# An antibody interface with a cardiolipin synthase N-terminal domain-containing protein

The starting design is an antibody Fv whose heavy and light chains find no reliably modelled position on the target, a cardiolipin synthase N-terminal domain-containing protein from the Terrabacteria group. All structures and binding outcomes here are predictions, unsupported by any experimental measurement.

Target sequence: MAKTRWSELSDREKTAVLTVGSVQISLLLTALADIYRRPAGEIRGNKWAWVAVSFVNFIGPISYFTFGRKR

Starting design: VH: EVQLVESGGNLVQPGGSLRLSCEVSGFPISKFFMSWVRQAPGQGLEWLSIIVKKGFAFYAESVKDRFTISRPDSKNTLYLQMNSLRAEDTGTYFCARLNLKYQGAMDVWGQGTTVTVSS VL: DIQMTQSPSSLSASVGDRVTITCQASQDIGDYLNWYQQKPGKAPKLLIYGASNLHTGVSSKFSGSGSGTHFTLTISSLQPEDIATYYCQQNGDLPISFGGGTKVEIK

The two are predicted to dock like this:
């Protein structure tokens, strides 16, 4: 069930939206920073493809940290 | 079919500003990483900037804080805003497309636009 | 930052000669090394990506090899249309950097 306006949300609903959004942004920035700083030889597969993938919700960054780094 | 056309190069005084445009056809600019590269007269290629997503761009140290790369959502156009221009910024400016299919190599280039910074 | 040292800076060879251009990276860049051709007054053109992969539509007279820090571009039989400046470029780390270029001419 979708809410149409911010003002119609309860305080708990507002807190949940902001919390989920903050986590998603933090994962994105953390993944991008790690890709930026990590040598290409320590990344599994195409480094530039992982940059693109990191912008896919939570799944992108989580996939990078799970599958994209070597040891 | 796939084409990049730069424009906006001009003669400008030191300390001046200039905005370069790169008009893109044959592909949606939003699905690729885009870059600016320059070449001083008689010199080699120098990478300047890359934009990977709206609000996510990286710069060479020589132009950081002076140049801004952007690509507005509503246009198929790449921009380079150049401020506080110096004589060493003189050269031909190319836009280039990075293609993930080719490991991020620059597979398509424009023909360039010439910027001259002189008193 | 990764320095790309390209050699020779210029060369002159006869039609039909095998030409080799080398490129050295100051740090290990894996296979994140690309080669571009730039004819006078023209934009660069991608020849080789990922050290050894021939880009679509590029003549098979061009070949690339190497990994880590040492890379080569080979032109198997030099022809007049190959007169150009050749650049190596690493994209394994930011900032992206180019070699100084190799100007190839016909004797």

Residues are numbered sequentially along each chain, not by an antibody convention.

## The binder's loops

The first mutant, light G92A, leaves predicted affinity about level with the start, which remains the running best. The replacement adds a methyl group to CDR-L3, but neither design is placed well enough to assign contacts.

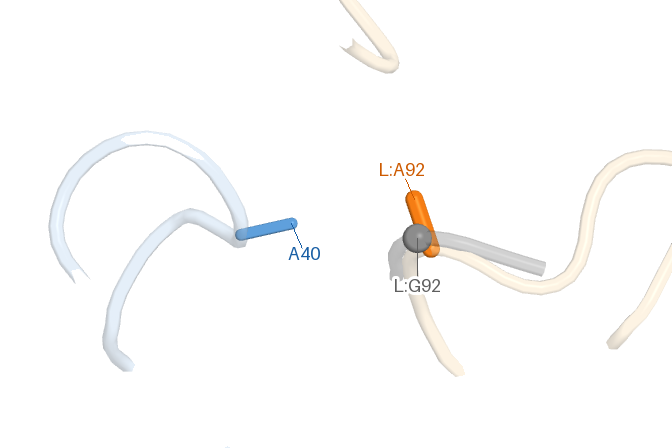
Light G92A with target Ala40, the old side chain in gray, the new in orange and the target in blue. These views use one predicted model apiece and draw its polar contacts as dashes; the text counts only contacts that most of the models share.

Light N91L ranks worse. Leucine takes the place of a polar amide in CDR-L3, and with both poses uncertain, the loss has no structural explanation.

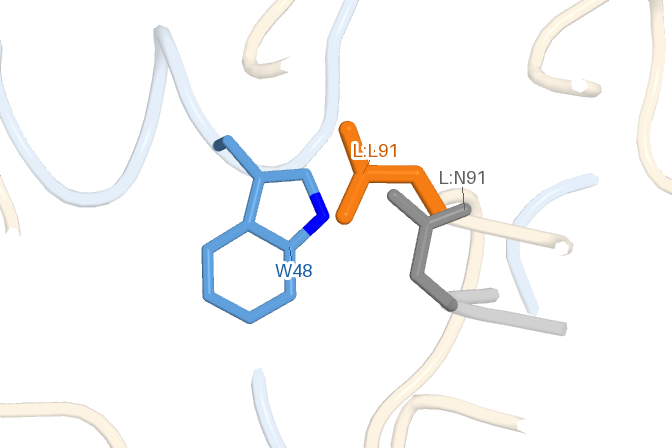
Light N91L with target Trp48.

With heavy F33T + G104L, predicted affinity falls. CDR-H1 loses an aromatic ring while a flexible CDR-H3 glycine becomes bulky. Placement is still unresolved, and the effects cannot be separated.

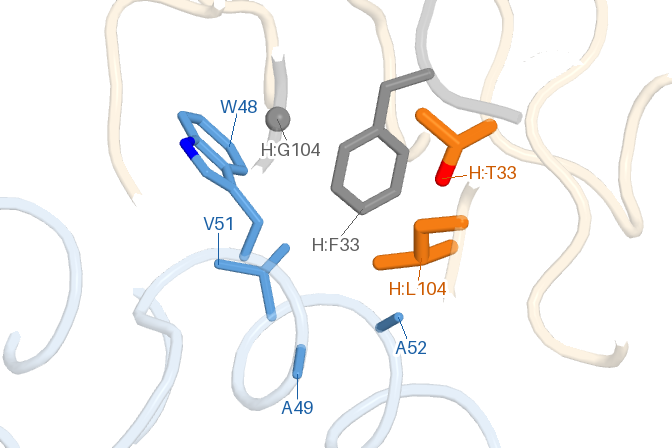
Heavy F33T + G104L with target Trp48, Ala49, Val51 and Ala52.

Heavy K53N + L98M is superior by the score and becomes the running best. A defined pose emerges, with heavy Asn53 in CDR-H2 against target Phe55 and heavy Met98 in CDR-H3 against target Trp48. A shorter, neutral side chain may suit the phenyl ring, and flexible methionine may adapt to the indole, but the gain belongs to the pair.

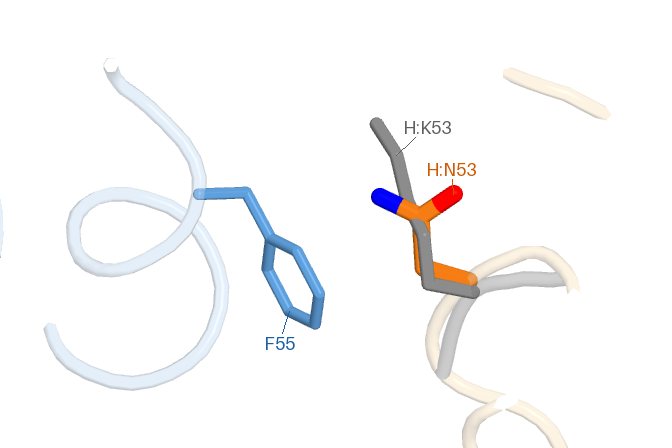
Heavy K53N with target Phe55.

## Around target Trp48 and the preceding loop

Predicted affinity is lower for heavy L100I + light Y32W. In the running best, heavy Leu100 in CDR-H3 touches target Trp48 and Ala49 and makes a backbone hydrogen bond to Asn46. Light Tyr32 in CDR-L1 lies against target Ala40, Lys47 and Trp48 and hydrogen-bonds to the backbone of Gly45 and Lys47. The mutant cannot be placed reliably; altered branching, the larger ring or both may fit poorly.

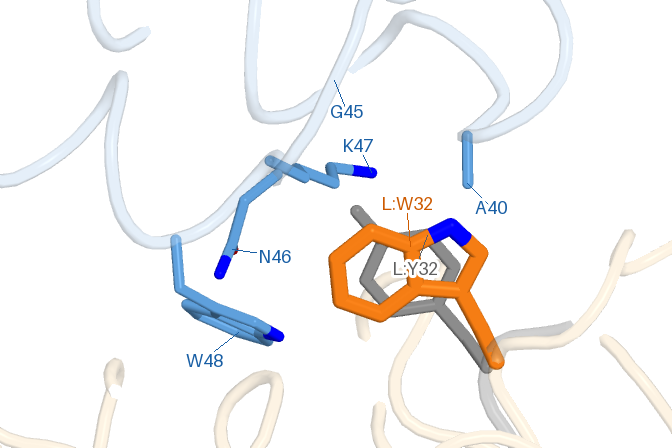
Light Y32W with target Ala40, Gly45, Asn46, Lys47 and Trp48.

Heavy F33I + V52I ranks far worse. Heavy Phe33 ordinarily covers target Trp48, Val51 and Ala52, while heavy Val52 in CDR-H2 meets target Val51 and Phe55. Both replacements are hydrophobic, yet the pose becomes uncertain, suggesting that shape matters on this helical face.

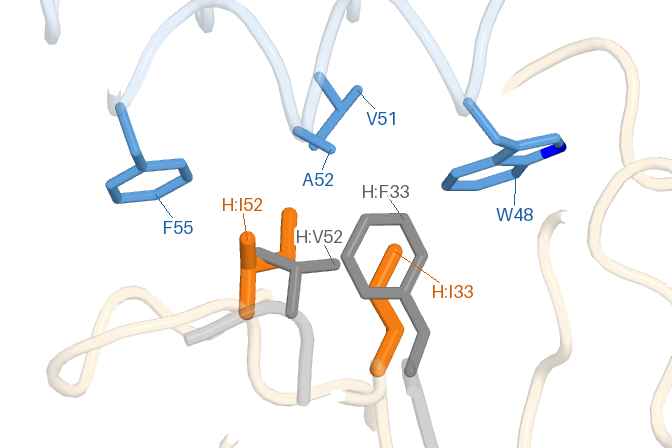
Heavy F33I + V52I with target Trp48, Val51, Ala52 and Phe55.

The mutant heavy L100F + G104E is inferior by the score. It puts a rigid ring where leucine meets target Trp48 and Ala49, and a charge where glycine only grazes Trp48. Crowding or burial of the carboxylate could be responsible, although no dependable pose is available to check.

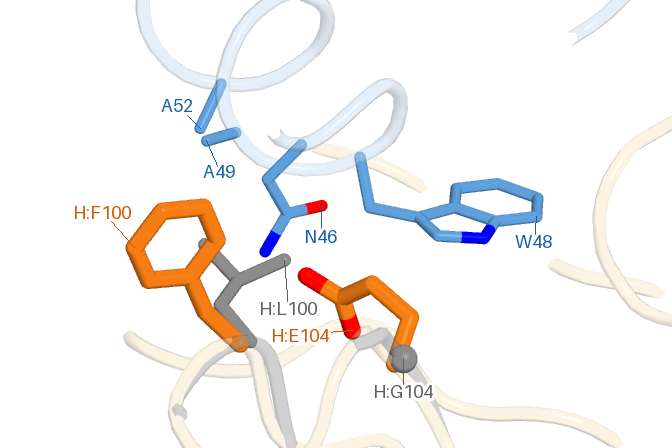
Heavy L100F + G104E laid onto the earlier design's pose, with target Asn46, Trp48, Ala49 and Ala52.

For light Y32F + D93S, predicted affinity falls. The replacements remove the tyrosine hydroxyl, a hydrogen-bonding group near the target backbone, and the CDR-L3 carboxylate that forms a salt bridge with target Lys47. Either loss might matter, and the mutant's own contacts are unresolved.

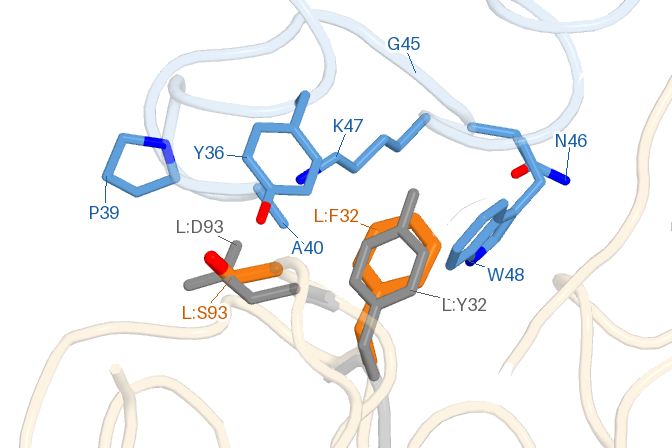
Light Y32F + D93S with target Tyr36, Pro39, Ala40 and Gly45 through Trp48.

Light Y32N + H55F ranks about the same and is not carried forward. Light Asn32 trades tyrosine's contacts for a hydrogen bond to target Asn46, while light position 55 in CDR-L2 makes no consistent contact in either form. Backbone hydrogen bonds from heavy Leu100 to target Asn46 and from light Gly92 to target Lys47 disappear. In possible compensation, heavy Gln103 gains one to target Asn46, and heavy Val52 reaches target Trp48.

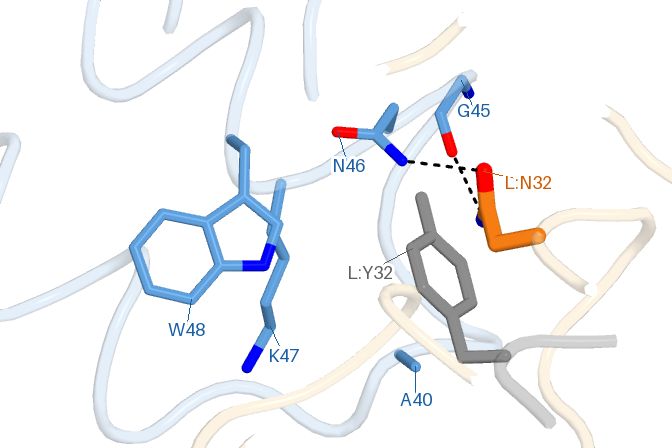
Light Y32N with target Ala40, Gly45, Asn46, Lys47 and Trp48.

Light G92A, now made alongside heavy Asn53 and Met98, leaves predicted affinity essentially unchanged. Alanine keeps glycine's backbone hydrogen bond to target Lys47, an interaction that needs no side chain. The running best stands.

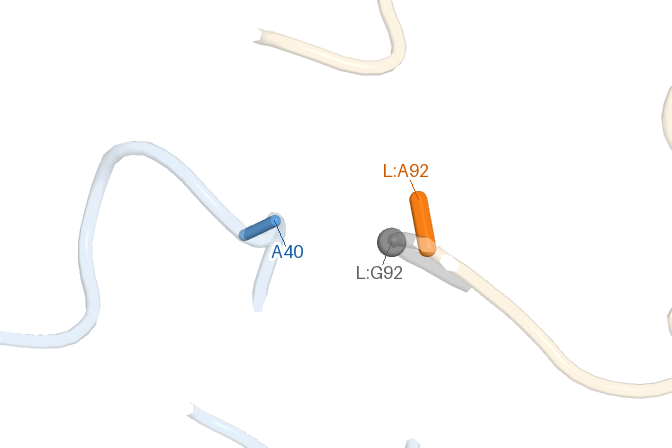
Light G92A with target Ala40.

## The helical surfaces from target Tyr36 to Phe55

Predicted affinity is far lower with heavy N53L + M98I. The original residues rest on target Phe55 and Trp48 respectively, whereas the mutant has no clear placement. Both leucine and isoleucine at heavy position 98 occur in weaker-ranking designs, hinting that an unbranched chain suits the indole, but heavy position 53 differs in each comparison too.

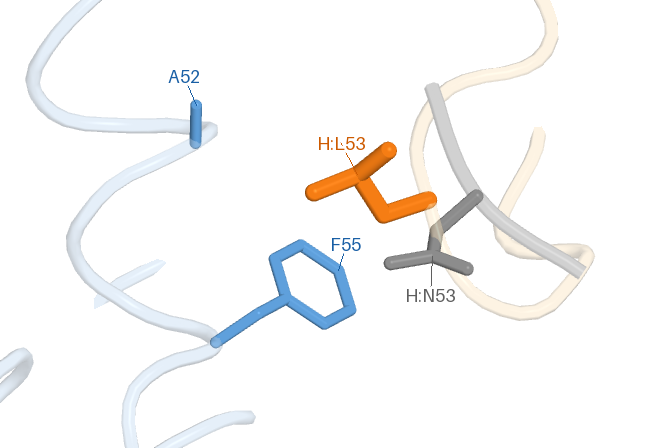
Heavy N53L with target Ala52 and Phe55.

Light P95L ranks far better and becomes the running best. Proline at this CDR-L3 position has no persistent target contact, while leucine reaches target Tyr36. Heavy Lys54 and Phe58 also gain contacts with target Phe55 and Trp48 respectively. Light Tyr32 leaves target Ala40 and exchanges its hydrogen bond to the Lys47 backbone for one to that of Asn46, and heavy Leu100 loses its backbone bond to target Asn46. The broader nonpolar packing, perhaps helped by release of proline's backbone constraint, plausibly outweighs these losses.

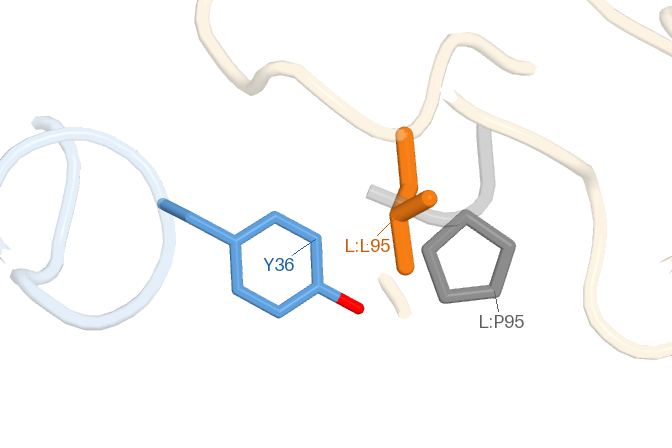
Light P95L with target Tyr36.

With heavy F33L, predicted affinity falls sharply. Leucine retains contact with target Trp48 but misses Val51 and Ala52. Heavy Lys54 also loses target Phe55, and heavy Met98 and Leu100 lose target Trp48, although light Leu94 gains a backbone hydrogen bond to it. This isolated replacement suggests that the phenyl ring both spans the helix and supports neighbouring contacts, consistent with the earlier mutants carrying threonine or isoleucine here.

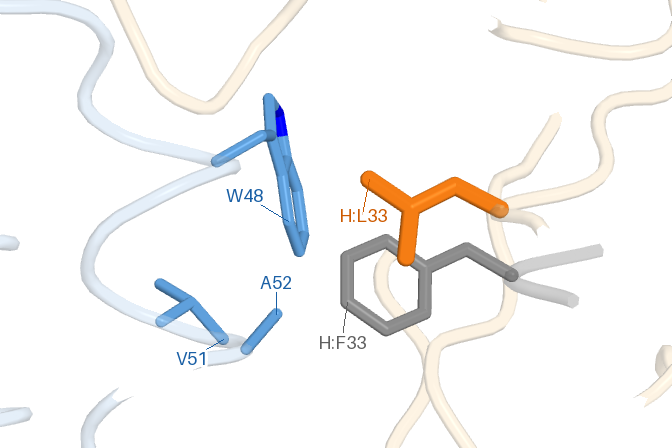
Heavy F33L with target Trp48, Val51 and Ala52.

## The light chain beside target Ala40 to Lys47

Light G92A, made in the presence of light Leu95, is superior by the score and joins the running best. Glycine and alanine both only brush target Ala40 and Lys47, so the contacts do not explain the gain. Since the same replacement is neutral in the earlier backgrounds, alanine may steady a loop conformation available once the nearby proline is gone.

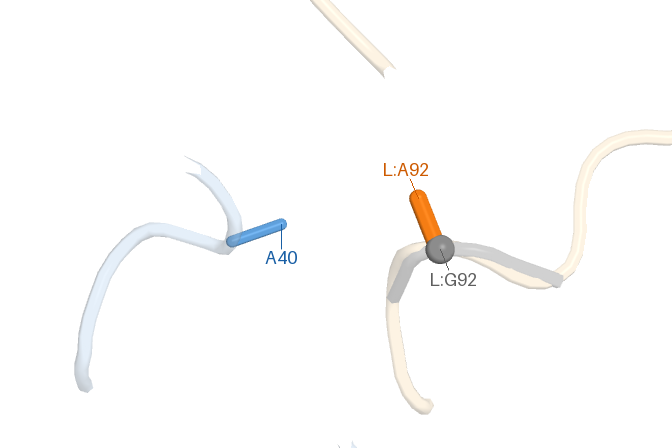
Light G92A with target Ala40.

Light Y32N makes little difference to predicted affinity and is not retained. Tyrosine lies against target Gly45 and Asn46 and hydrogen-bonds to the Asn46 backbone; asparagine touches Asn46 and hydrogen-bonds to it and to the Gly45 backbone. Light Asn91 shifts its backbone bond from target Trp48 to Asn46, heavy Gln103 loses its bond to target Asn46, and light Leu95 leaves target Tyr36. The target loop appears to accept alternative polar arrangements.

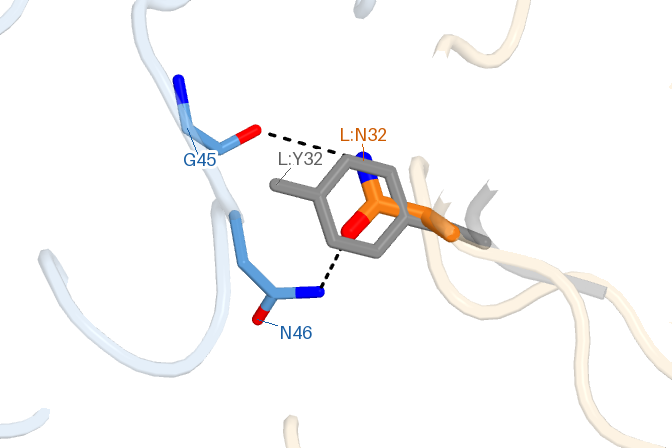
Light Y32N with target Gly45 and Asn46.

## The interface as a whole

The best design carries heavy K53N + L98M and light G92A + P95L. Its predicted affinity is far higher than that of the start, and its interface is modelled with moderate confidence.

Final design: VH: EVQLVESGGNLVQPGGSLRLSCEVSGFPISKFFMSWVRQAPGQGLEWLSIIVNKGFAFYAESVKDRFTISRPDSKNTLYLQMNSLRAEDTGTYFCARMNLKYQGAMDVWGQGTTVTVSS VL: DIQMTQSPSSLSASVGDRVTITCQASQDIGDYLNWYQQKPGKAPKLLIYGASNLHTGVSSKFSGSGSGTHFTLTISSLQPEDIATYYCQQNADLLISFGGGTKVEIK

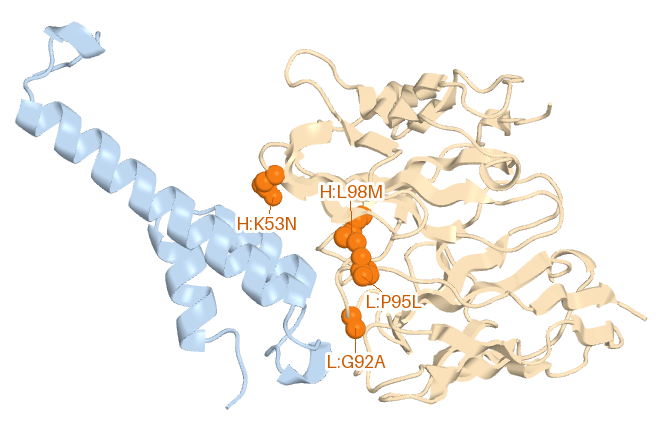
The final complex, with the target in pale blue, the binder in pale orange and side chains that differ from the start as orange spheres.

The predictions favor a closely fitted, largely hydrophobic enclosure for target Trp48, formed by heavy Phe33, Ile50, Phe58, Met98 and Leu100 with light Asn91, Leu94 and Ile96. Heavy Val52, Asn53, Lys54 and Phe56 gather around target Phe55, and heavy Phe56 extends to target Leu28, Leu29 and Leu32. Several of these positions are untested.

The clearest preferences are a phenyl ring at heavy 33, leucine at light 95 to reach target Tyr36 and, with that leucine present, alanine at light 92. Heavy Asn53 and Met98 are supported as a pair. At the polar edge, tyrosine or asparagine serves at light 32, and aspartate at light 93 complements target Lys47, though its contribution is not isolated.

The predictions argue against smaller side chains at heavy 33 and, in the starting background, leucine at light 91. Less certainly, because the replacements come in pairs, they disfavor reshaping heavy Val52, Met98 or Leu100, adding bulk or charge at heavy 104, and placing leucine at heavy 53 or a ring without a hydroxyl at light 32.